Target, the ribonuclease E inhibitor RraB from Motilimonas: MNMESIPKDADGMSLINLREHGSNLSKPMEIDFFVAVPNPEIGALLKPLIEPLGFECSLEQDEETSDWTLYCFILVIPAYATIIDIQKRLNDISNPYGAKSDGWGTFGNASLAGELFKADS

Starting binder, a 115-residue nanobody: EVQLVESGGGLVQAGESLRLSCAASGSTSGIAKMGWYRQPPGKQREGVAAISINGRTTYAESVKGRFAISKANAKNTVYLQMNSLRPEDTAVYYCKVLKGSDPYWGQGTQVTVSS

This is the structural model for those sequences.
């Protein structure tokens, strides 16, 4: 058996739920990774450091909390290890600037074709 | 904490068009992505189209070239223009938004395409 066994932590349960709702975890999926930043200047600094790794980034302010988030979009095959590795890498880049990886989300890929920035690296 | 109001469904003939709307209200900060799923009779929900906070779009292969997703940021509203409708597009269409990592779903609107 090669592994359909996904760890049942928070990241693993998200992947299991995606599969149960029709997503194909063996195919590319657009995933939004979040980086919490202390201010927009740090967000603007981090964007050019992160984008060359294959992301498209968008710095946005939450209208209610005034918090800043750098949204990092990427097309990847969402293996559990890949999701964990990306979050670690975003932390490694971000932590020196007082920013941190703050989770991820996806619309899934149940029948979706990507018009993604996969060639932008 | 996010409320989604869908509109625009109905009964149409093959080849005709419909436009779906979904307005998000309540605690709408942090919405990263908006879009549509559909559930054909007797089948699982499947993705139709999505639009990201920066405007990038994705489409199901079966609707590419016929459907167009767009949004009005000031109104937290997403639209699905559905052209050249076919009987196989018959489904309940659900608005979906992602607020951070958390998905929110609308109640669904029926689209029925008769031959």
């Amino acid at each position: 058996m090669n592994m359909e066994s996904i760890p049942k932590d928070a990241d693993g349960m998200s992947l299991i739920n995606l599969r149960e709702h029709g997503s194909n975890l063996s195919k590319p999926m657009e995933i939004d990774f979040f980086v919490a930043v202390p201010n927009p200047e740090i967000g603007a600094l981090l964007k050019p450091l992160i984008e060359p790794l294959g992301f498209e980034c968008s710095l946005e302010q939450d209208e209610e909390t005034s918090d800043w988030t750098l949204y990092c979009f990427i097309l990847v095959i969402p293996a559990y290890a890949t999701i964990i590795d990306i979050q670690k890498r975003l932390n490694d880049i971000s932590n020196p600037y007082g920013a941190k990886s703050d989770g991820w989300g996806t619309f899934g890929n149940a029948s979706l074709a990507g018009e993604l920035f996969k060639a932008d690296s | 904490e996010v409320q989604l109001v869908e509109s625009g469904g109905g009964l149409v003939q093959a080849g005709e068009s419909l436009r779906l709307s979904c307005a998000a209200s309540g605690s709408t900060s942090g919405i990263a992505k908006m879009g549509w799923y559909r559930q054909p009779p007797g089948k699982q929900r499947e993705g139709v189209a999505a639009i990201s906070i920066n405007g990038r779009t994705t489409y199901a292969e079966s609707v590419k070239g016929r459907f167009a997703i767009s949004k009005a940021n000031a109104k937290n509203t997403v639209y699905l223009q559905m052209n050249s409708l076919r009987p196989e597009d018959t489904a309940v269409y659900y608005c979906k938004v992602l607020k951070g990592s958390d998905p929110y779903w609308g109640q669904g609107t029926q689209v029925t395409v008769s031959s």

The site is an acidic stretch of strands and loops, with aromatic side chains among the carboxylates. The binder's CDR1 meets target Asp62, Glu64 and Tyr71, CDR2 lies across Glu56, Glu60 and Phe73, and CDR3 reaches Trp104, Thr106 and Phe107.

All structures and outcomes here are computed, and no binding has been measured. Numbering is sequential along each chain, not by an antibody scheme. Mutations are always in the binder, and the parent sequence is the best design so far.

## Design 1: position 54

Following mutation of asparagine 54 to aspartate, the complex shows impaired predicted binding. This CDR2 residue still rests against target Ser58 and Phe73, but loses its hydrogen bond to Glu56. The likely cause is that an amide able to donate that bond becomes a carboxylate facing another carboxylate. Asn54 stays.

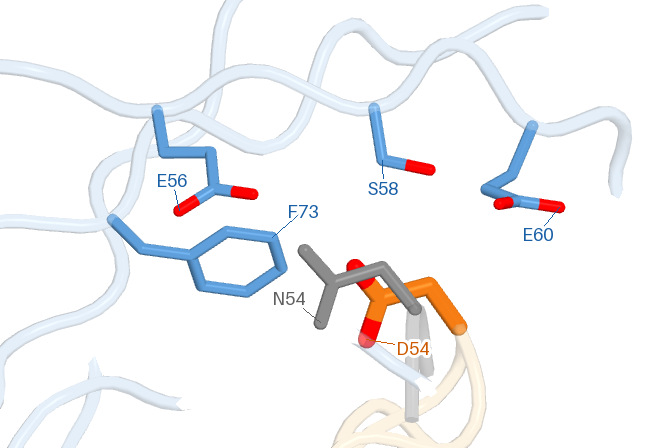
Asparagine 54 to aspartate near target Glu56, Ser58 and Phe73, with the old side chain gray, the new one orange and target residues blue. Dashes in these pictures mark polar contacts in a single prediction; the text follows the consensus of the predictions, so the two can differ.

## Design 2: CDR2 and CDR3

This design combines threonine 58 to serine, tyrosine 59 to glutamate, lysine 96 to arginine and leucine 98 to phenylalanine. It is predicted to bind far more weakly than the parent sequence, and has no reliable placement on the target. In the parent, Thr58 and Tyr59 only graze the surface, while Lys96 and Leu98 both press on target Phe107. Crowding that ring is a plausible cause, though no mutation is isolated.

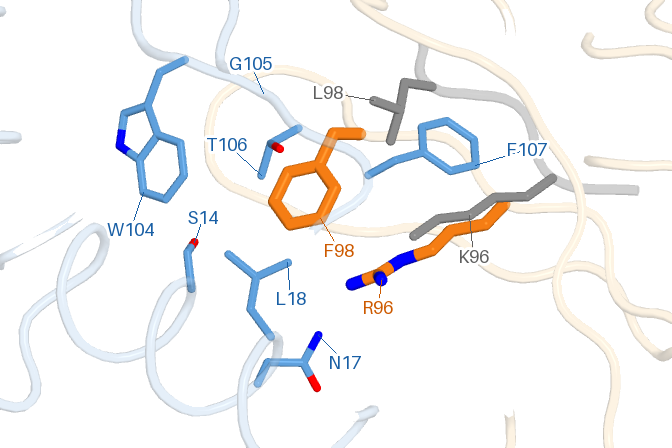
Leucine 98 to phenylalanine and lysine 96 to arginine near target Trp104, Thr106 and Phe107.

## Design 3: positions 56, 96 and 101

As a result of arginine 56 to glycine, lysine 96 to arginine and serine 101 to glutamine, much predicted affinity is lost. The docking becomes uncertain. Glycine cannot replace Arg56's salt bridge to target Glu56, and the other mutations alter residues that contact Phe107 and the Trp104 backbone. Any of them could contribute.

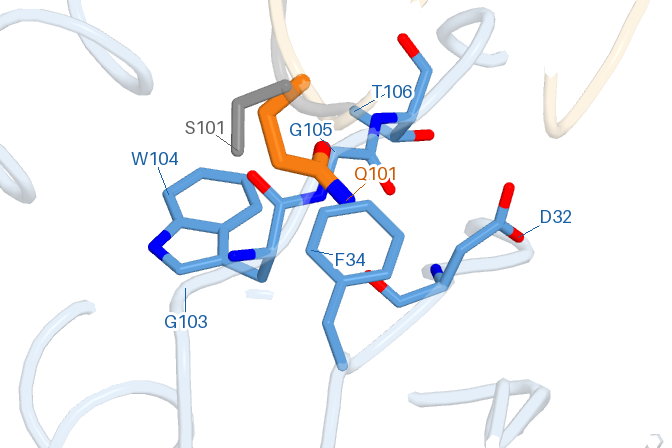
Serine 101 to glutamine, laid onto the parent's pose, near target Phe34, Trp104 and Gly105.

## Design 4: CDR1

In silico, glycine 26 to leucine, serine 29 to asparagine, glycine 30 to histidine and alanine 32 to glutamate should together lower affinity sharply. No dependable complex emerges. The parent's Ser29 hydrogen-bonds to target Asp62, and Ala32 sits against Tyr71. Replacing both glycines may restrict the loop, and glutamate adds negative charge near an acidic surface.

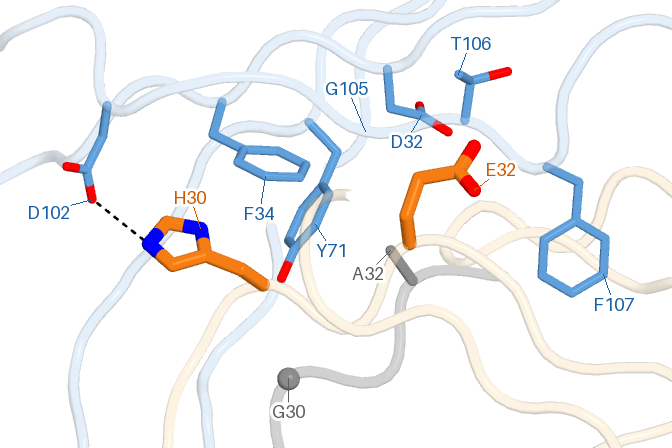
Alanine 32 to glutamate and glycine 30 to histidine near target Asp32, Phe34 and Tyr71.

## Design 5: position 101

The serine 101 to asparagine variant is predicted to bind far less tightly than the parent sequence. Ser101, in CDR3, hydrogen-bonds to the backbone of target Trp104. Asparagine can also form hydrogen bonds, yet the variant finds no convincing position, suggesting that there is little room for a larger side chain.

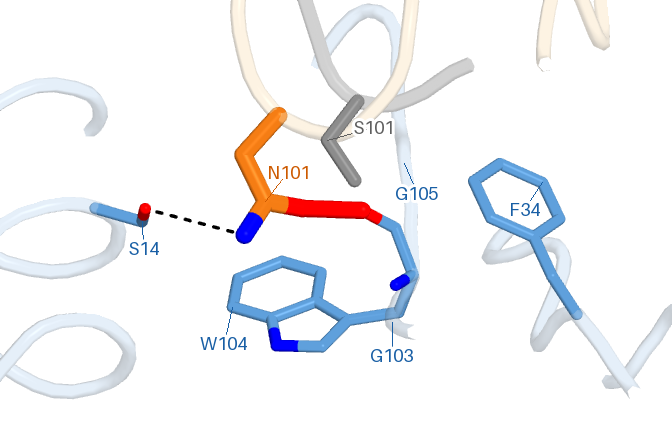
Serine 101 to asparagine near target Phe34, Trp104 and Gly105.

## Design 6: positions 29, 50 and 54

Following serine 29 to arginine, alanine 50 to glycine and asparagine 54 to serine, modelled binding is severely impaired. The binder's placement is unresolved. Arginine might seem suited to the acidic loop around target Asp62, but it replaces an existing hydrogen-bond partner. The design also removes Ala50's methyl group from Phe107 and shortens the side chain reaching Glu56, so the cause is ambiguous.

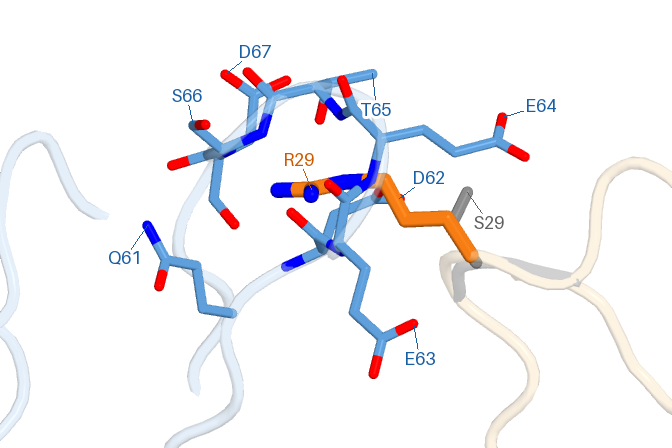
Serine 29 to arginine, laid onto the parent's pose, near target Asp62, Glu63 and Glu64.

## Design 7: position 53

With isoleucine 53 to methionine, the binder is expected to bind much more weakly than the parent sequence. Ile53, in CDR2, nestles against target Glu60 and Tyr71, whereas the variant has no well-defined binding mode. Both residues are hydrophobic, so isoleucine's compact, branched shape probably matters.

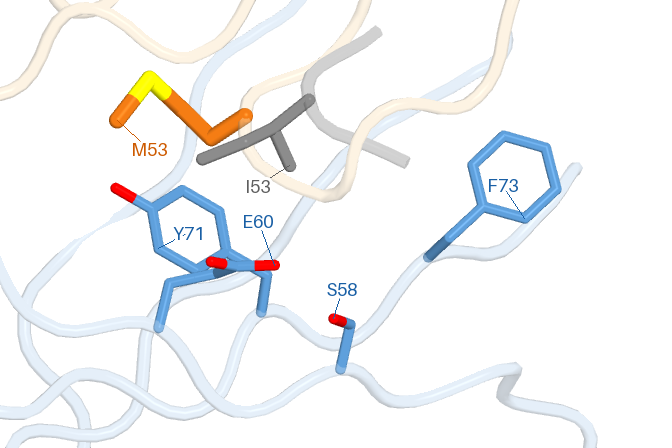
Isoleucine 53 to methionine near target Glu60, Tyr71 and Phe73.

## Design 8: position 54

As a result of asparagine 54 to arginine, predicted affinity falls steeply. Arginine could in principle pair with target Glu56, but no credible complex forms. Its length may not suit the space beside Ser58 and Phe73. Both charges have now fared worse here than the neutral amide.

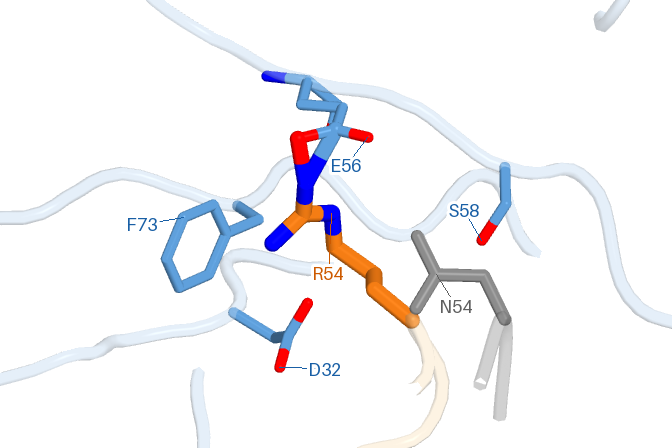
Asparagine 54 to arginine near target Glu56, Ser58 and Phe73.

## Design 9: positions 26, 29 and 53

In silico, glycine 26 to tyrosine, serine 29 to aspartate and isoleucine 53 to leucine should greatly reduce affinity. The binder's orientation is uncertain. Aspartate puts a like charge where Ser29 meets target Asp62 and Glu64, and leucine moves the branch point of the side chain against Tyr71. Neither effect can be separated from the added bulk at position 26.

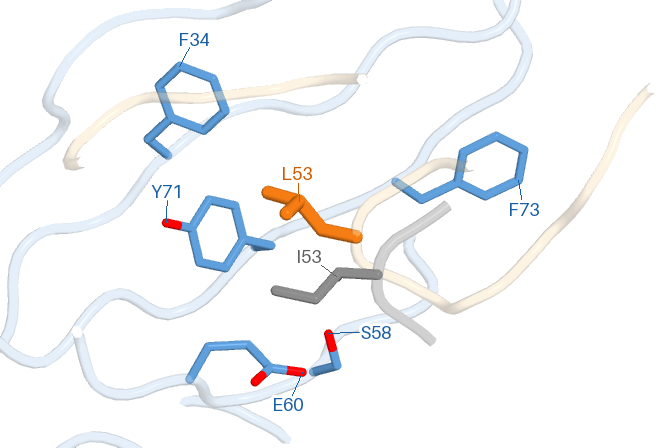
Isoleucine 53 to leucine near target Glu60, Tyr71 and Phe73.

## Design 10: position 98

The leucine 98 to valine variant is predicted to bind much less tightly than the parent sequence. Leu98 extends from CDR3 onto target Thr106 and Phe107. Valine is shorter and branches closer to the backbone, so it may fail to fill that space, though the modelled complex is too uncertain to show this.

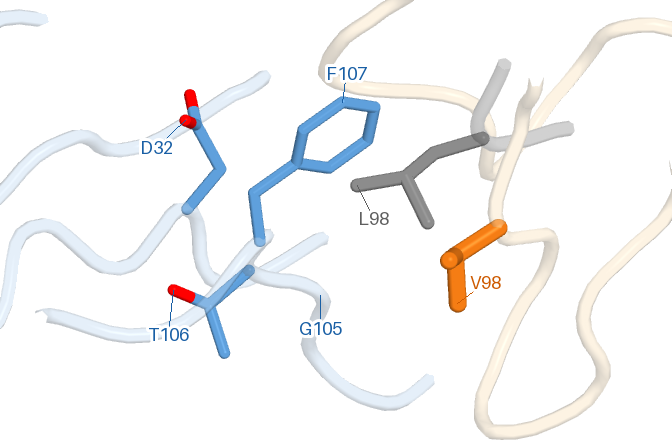
Leucine 98 to valine near target Gly105, Thr106 and Phe107.

## Design 11: CDR1 and CDR2

Following glycine 30 to asparagine, alanine 32 to valine, serine 52 to isoleucine and isoleucine 53 to leucine, predicted binding deteriorates greatly. No trustworthy arrangement remains. In the parent, Ala32 and Ile53 share target Tyr71, Gly30 brushes it, and Ser52 lies against Phe73. Enlarging three small residues at once may crowd these rings.

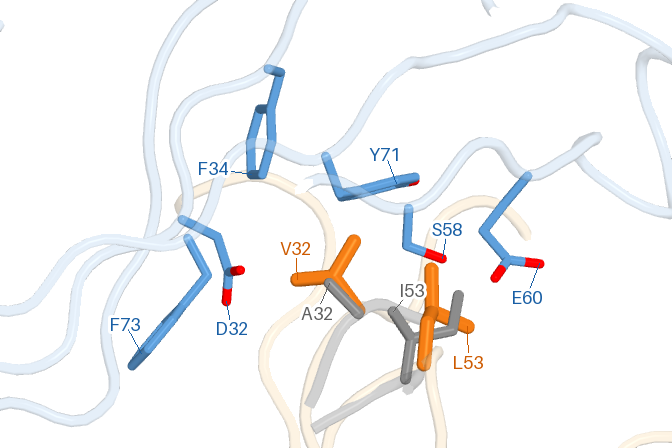
Alanine 32 to valine and isoleucine 53 to leucine near target Phe34, Tyr71 and Phe73.

## Design 12: positions 27, 29, 53 and 54

This design carries serine 27 to glycine, serine 29 to threonine, isoleucine 53 to leucine and asparagine 54 to methionine. It is expected to bind far more weakly than the parent sequence, and cannot be docked reliably. Methionine lacks Asn54's hydrogen-bond donor for target Glu56. Leu53 again appears in a poorly scoring design, but always alongside other mutations, so its own cost is unknown.

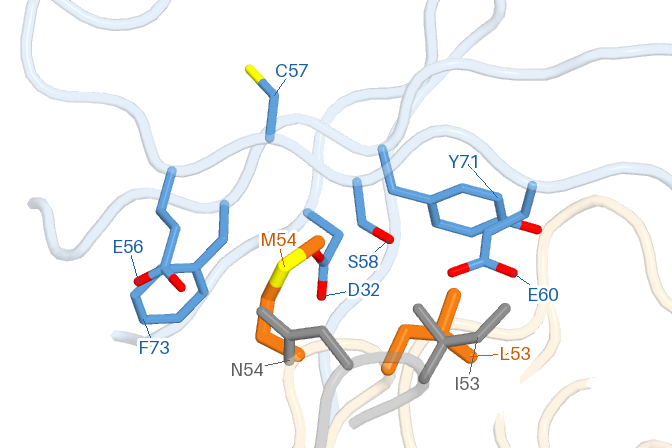
Asparagine 54 to methionine and isoleucine 53 to leucine near target Glu56, Glu60, Tyr71 and Phe73.

## Design 13: positions 58, 59 and 101

As a result of threonine 58 to leucine, tyrosine 59 to lysine and serine 101 to alanine, predicted affinity is gained. Where Tyr59 only skimmed target Ser111, Lys59 lies against Asp120 and forms a salt bridge with it. Leu58 grazes Glu30 as threonine did, and Ala101 gives up the hydrogen bond to Trp104.

The new charge pair is the likeliest benefit, although it is not tested alone. Alanine's acceptance where asparagine fared badly suggests that small size matters more at position 101 than the hydrogen bond. This design becomes the parent sequence.

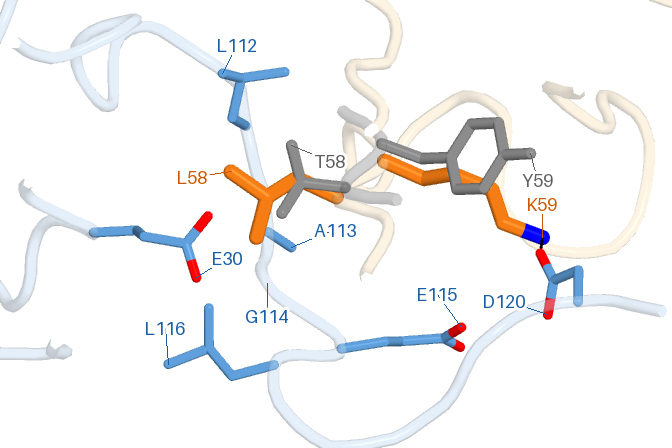
Threonine 58 to leucine and tyrosine 59 to lysine near target Glu30, Glu115 and Asp120.

## Design 14: positions 32, 54 and 100

In silico, alanine 32 to proline, asparagine 54 to isoleucine and glycine 100 to proline should lower affinity drastically. The complex loses any clear geometry. Prolines constrain the backbone and could distort CDR1 and CDR3, while isoleucine offers no hydrogen bond to target Glu56. The parent is retained.

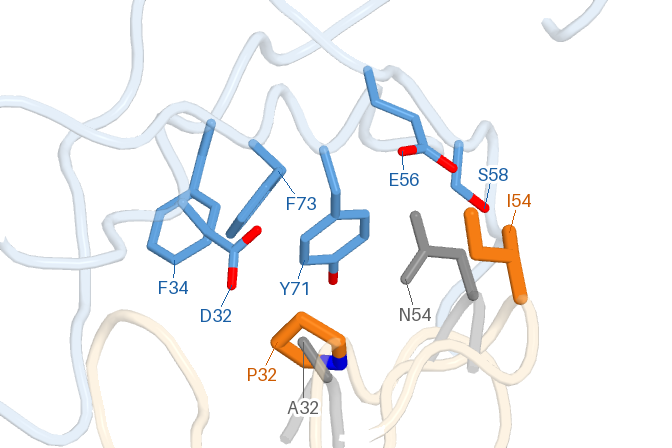
Asparagine 54 to isoleucine and alanine 32 to proline near target Glu56, Tyr71 and Phe73.

## Design 15: position 100

The glycine 100 to arginine variant is predicted to bind more tightly than the parent sequence. Gly100 makes only slight contact with target Phe34. Arg100 lies along that ring, hydrogen-bonds to Thr69 and the Asp102 backbone, and forms a salt bridge with Asp102. Elsewhere, binder Arg56 settles against target Glu56.

Arginine appears to suit this CDR3 position because its long stem covers an aromatic surface while its charged tip reaches an acid, with little existing contact to sacrifice. The mutation is carried forward.

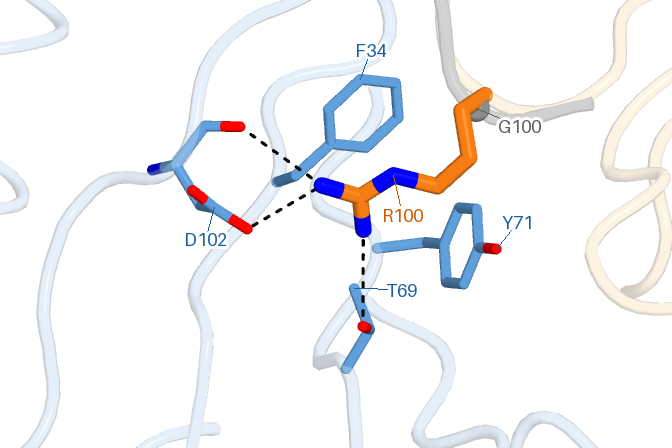
Glycine 100 to arginine near target Phe34, Thr69, Tyr71 and Asp102.

## Design 16: position 98

Following leucine 98 to tryptophan, predicted binding is badly impaired. Leu98 rests on target Thr106 in the current parent, and the variant has no secure placement. The indole may be too bulky. Together with the valine result, this points to a close requirement for size and shape, and leucine stays.

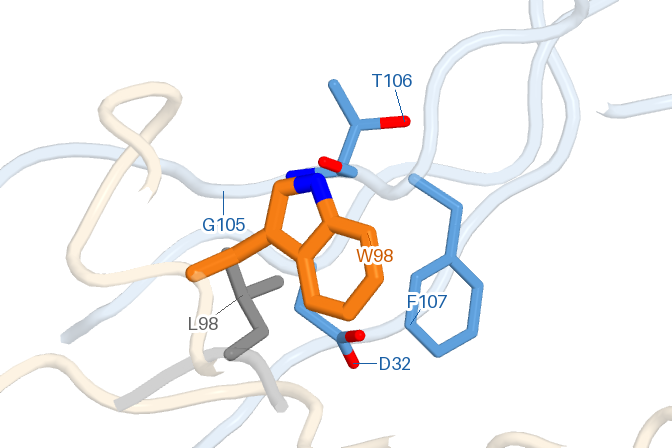
Leucine 98 to tryptophan near target Gly105, Thr106 and Phe107.

## Design 17: positions 29, 52 and 54

With serine 29 to arginine, serine 52 to lysine and asparagine 54 to glycine, the binder is predicted to bind far more weakly than the parent sequence. Lys52 forms salt bridges with target Glu30 and Glu56, Arg29 contacts Glu63 in place of Glu64, and Gly54 loses the hydrogen bond to Glu56.

The whole binder shifts, gaining packing on target Phe73 and Phe117 but losing hydrogen bonds from its Ser27 to Glu64 and its Gly47 to Ala110. The new salt bridges apparently do not compensate for the rearrangement, and the parent is kept.

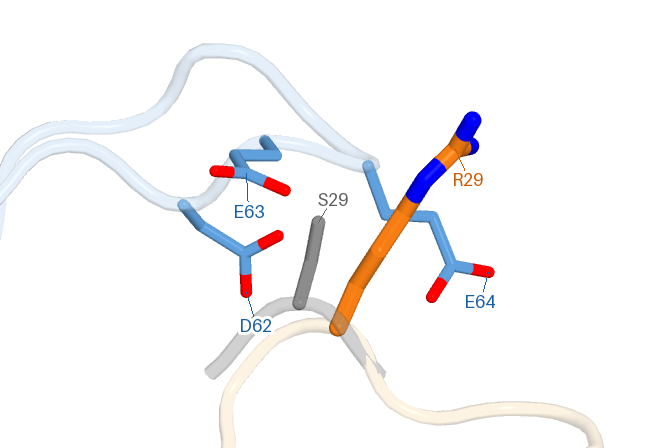
Serine 29 to arginine near target Asp62, Glu63 and Glu64.

## Design 18: CDR2 and CDR3

As a result of serine 52 to alanine, leucine 58 to alanine, alanine 101 to serine and proline 103 to leucine, predicted affinity rises. Leu103 reaches target Phe107, where proline made no lasting contact. Ala58 lies on Phe117, whereas leucine lay on Glu30. Ser101 restores the hydrogen bond to the Trp104 backbone, and Ala52 gives up serine's faint contacts.

Elsewhere, binder Gly30 gains a backbone hydrogen bond to Asp62, Lys33 meets Phe117 and Tyr37 meets Ser111, while hydrogen bonds from Ser27, Tyr37 and Gly47 are lost. Better coverage of the two phenylalanines may explain the gain, but no single mutation can be credited. All four are kept.

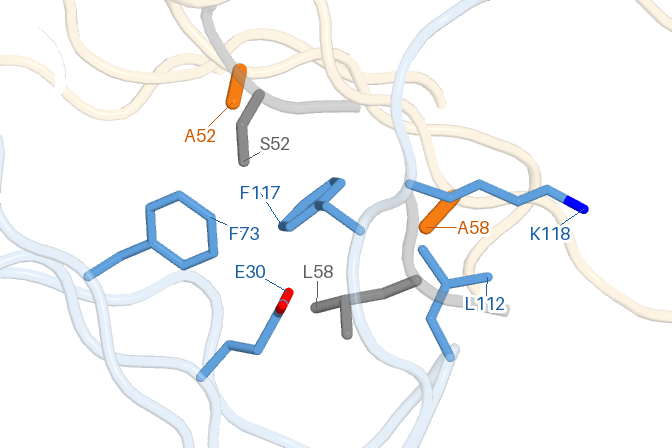
Leucine 58 to alanine and serine 52 to alanine near target Glu30, Phe73 and Phe117.

## The final design and the target's preferences

Design 18 is the best overall, with a confidently modelled interface and far stronger predicted binding than the starting binder. It differs from the start by Ala52, Ala58, Lys59, Arg100 and Leu103.

Final sequence: EVQLVESGGGLVQAGESLRLSCAASGSTSGIAKMGWYRQPPGKQREGVAAIAINGRTAKAESVKGRFAISKANAKNTVYLQMNSLRPEDTAVYYCKVLKRSDLYWGQGTQVTVSS

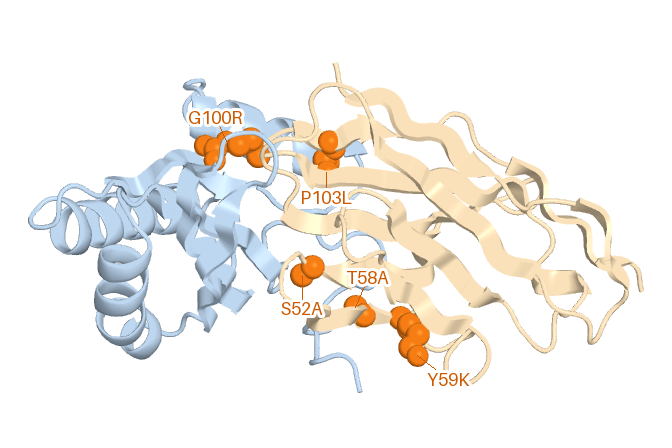
The final complex, with the target pale blue, the binder pale orange and side chains that differ from the start as orange spheres.

The predictions favor close packing around the target's aromatic residues. Binder Lys33, Ala50, Lys96, Leu98 and Leu103 surround Phe107, while Lys33, Ala50, Arg56 and Ala58 cover Phe117. Ala32 and Ile53 meet Tyr71. Shape seems to count as well as hydrophobicity, with isoleucine preferred at 53 and leucine at 98.

They also favor positive side chains that reach an acid without disturbing the fit: binder Lys33 to target Asp32, Arg56 to Glu56, Lys75 to Glu60 and Arg100 to Asp102. Arg100 is the only mutation shown to improve the prediction on its own. Lys59 is less certain, since its salt bridge to Asp120 is not among the final contacts.

Small residues suit the close approaches, with binder Ser29 and Gly30 beside target Asp62, and serine or alanine at 101 beside Trp104. Asn54 outperforms both charged replacements, although it is not among the final contacts either. The predictions argue against charge at 54, a larger residue at 101, reshaping 53 or 98, and adding basic residues simply because the target is acidic.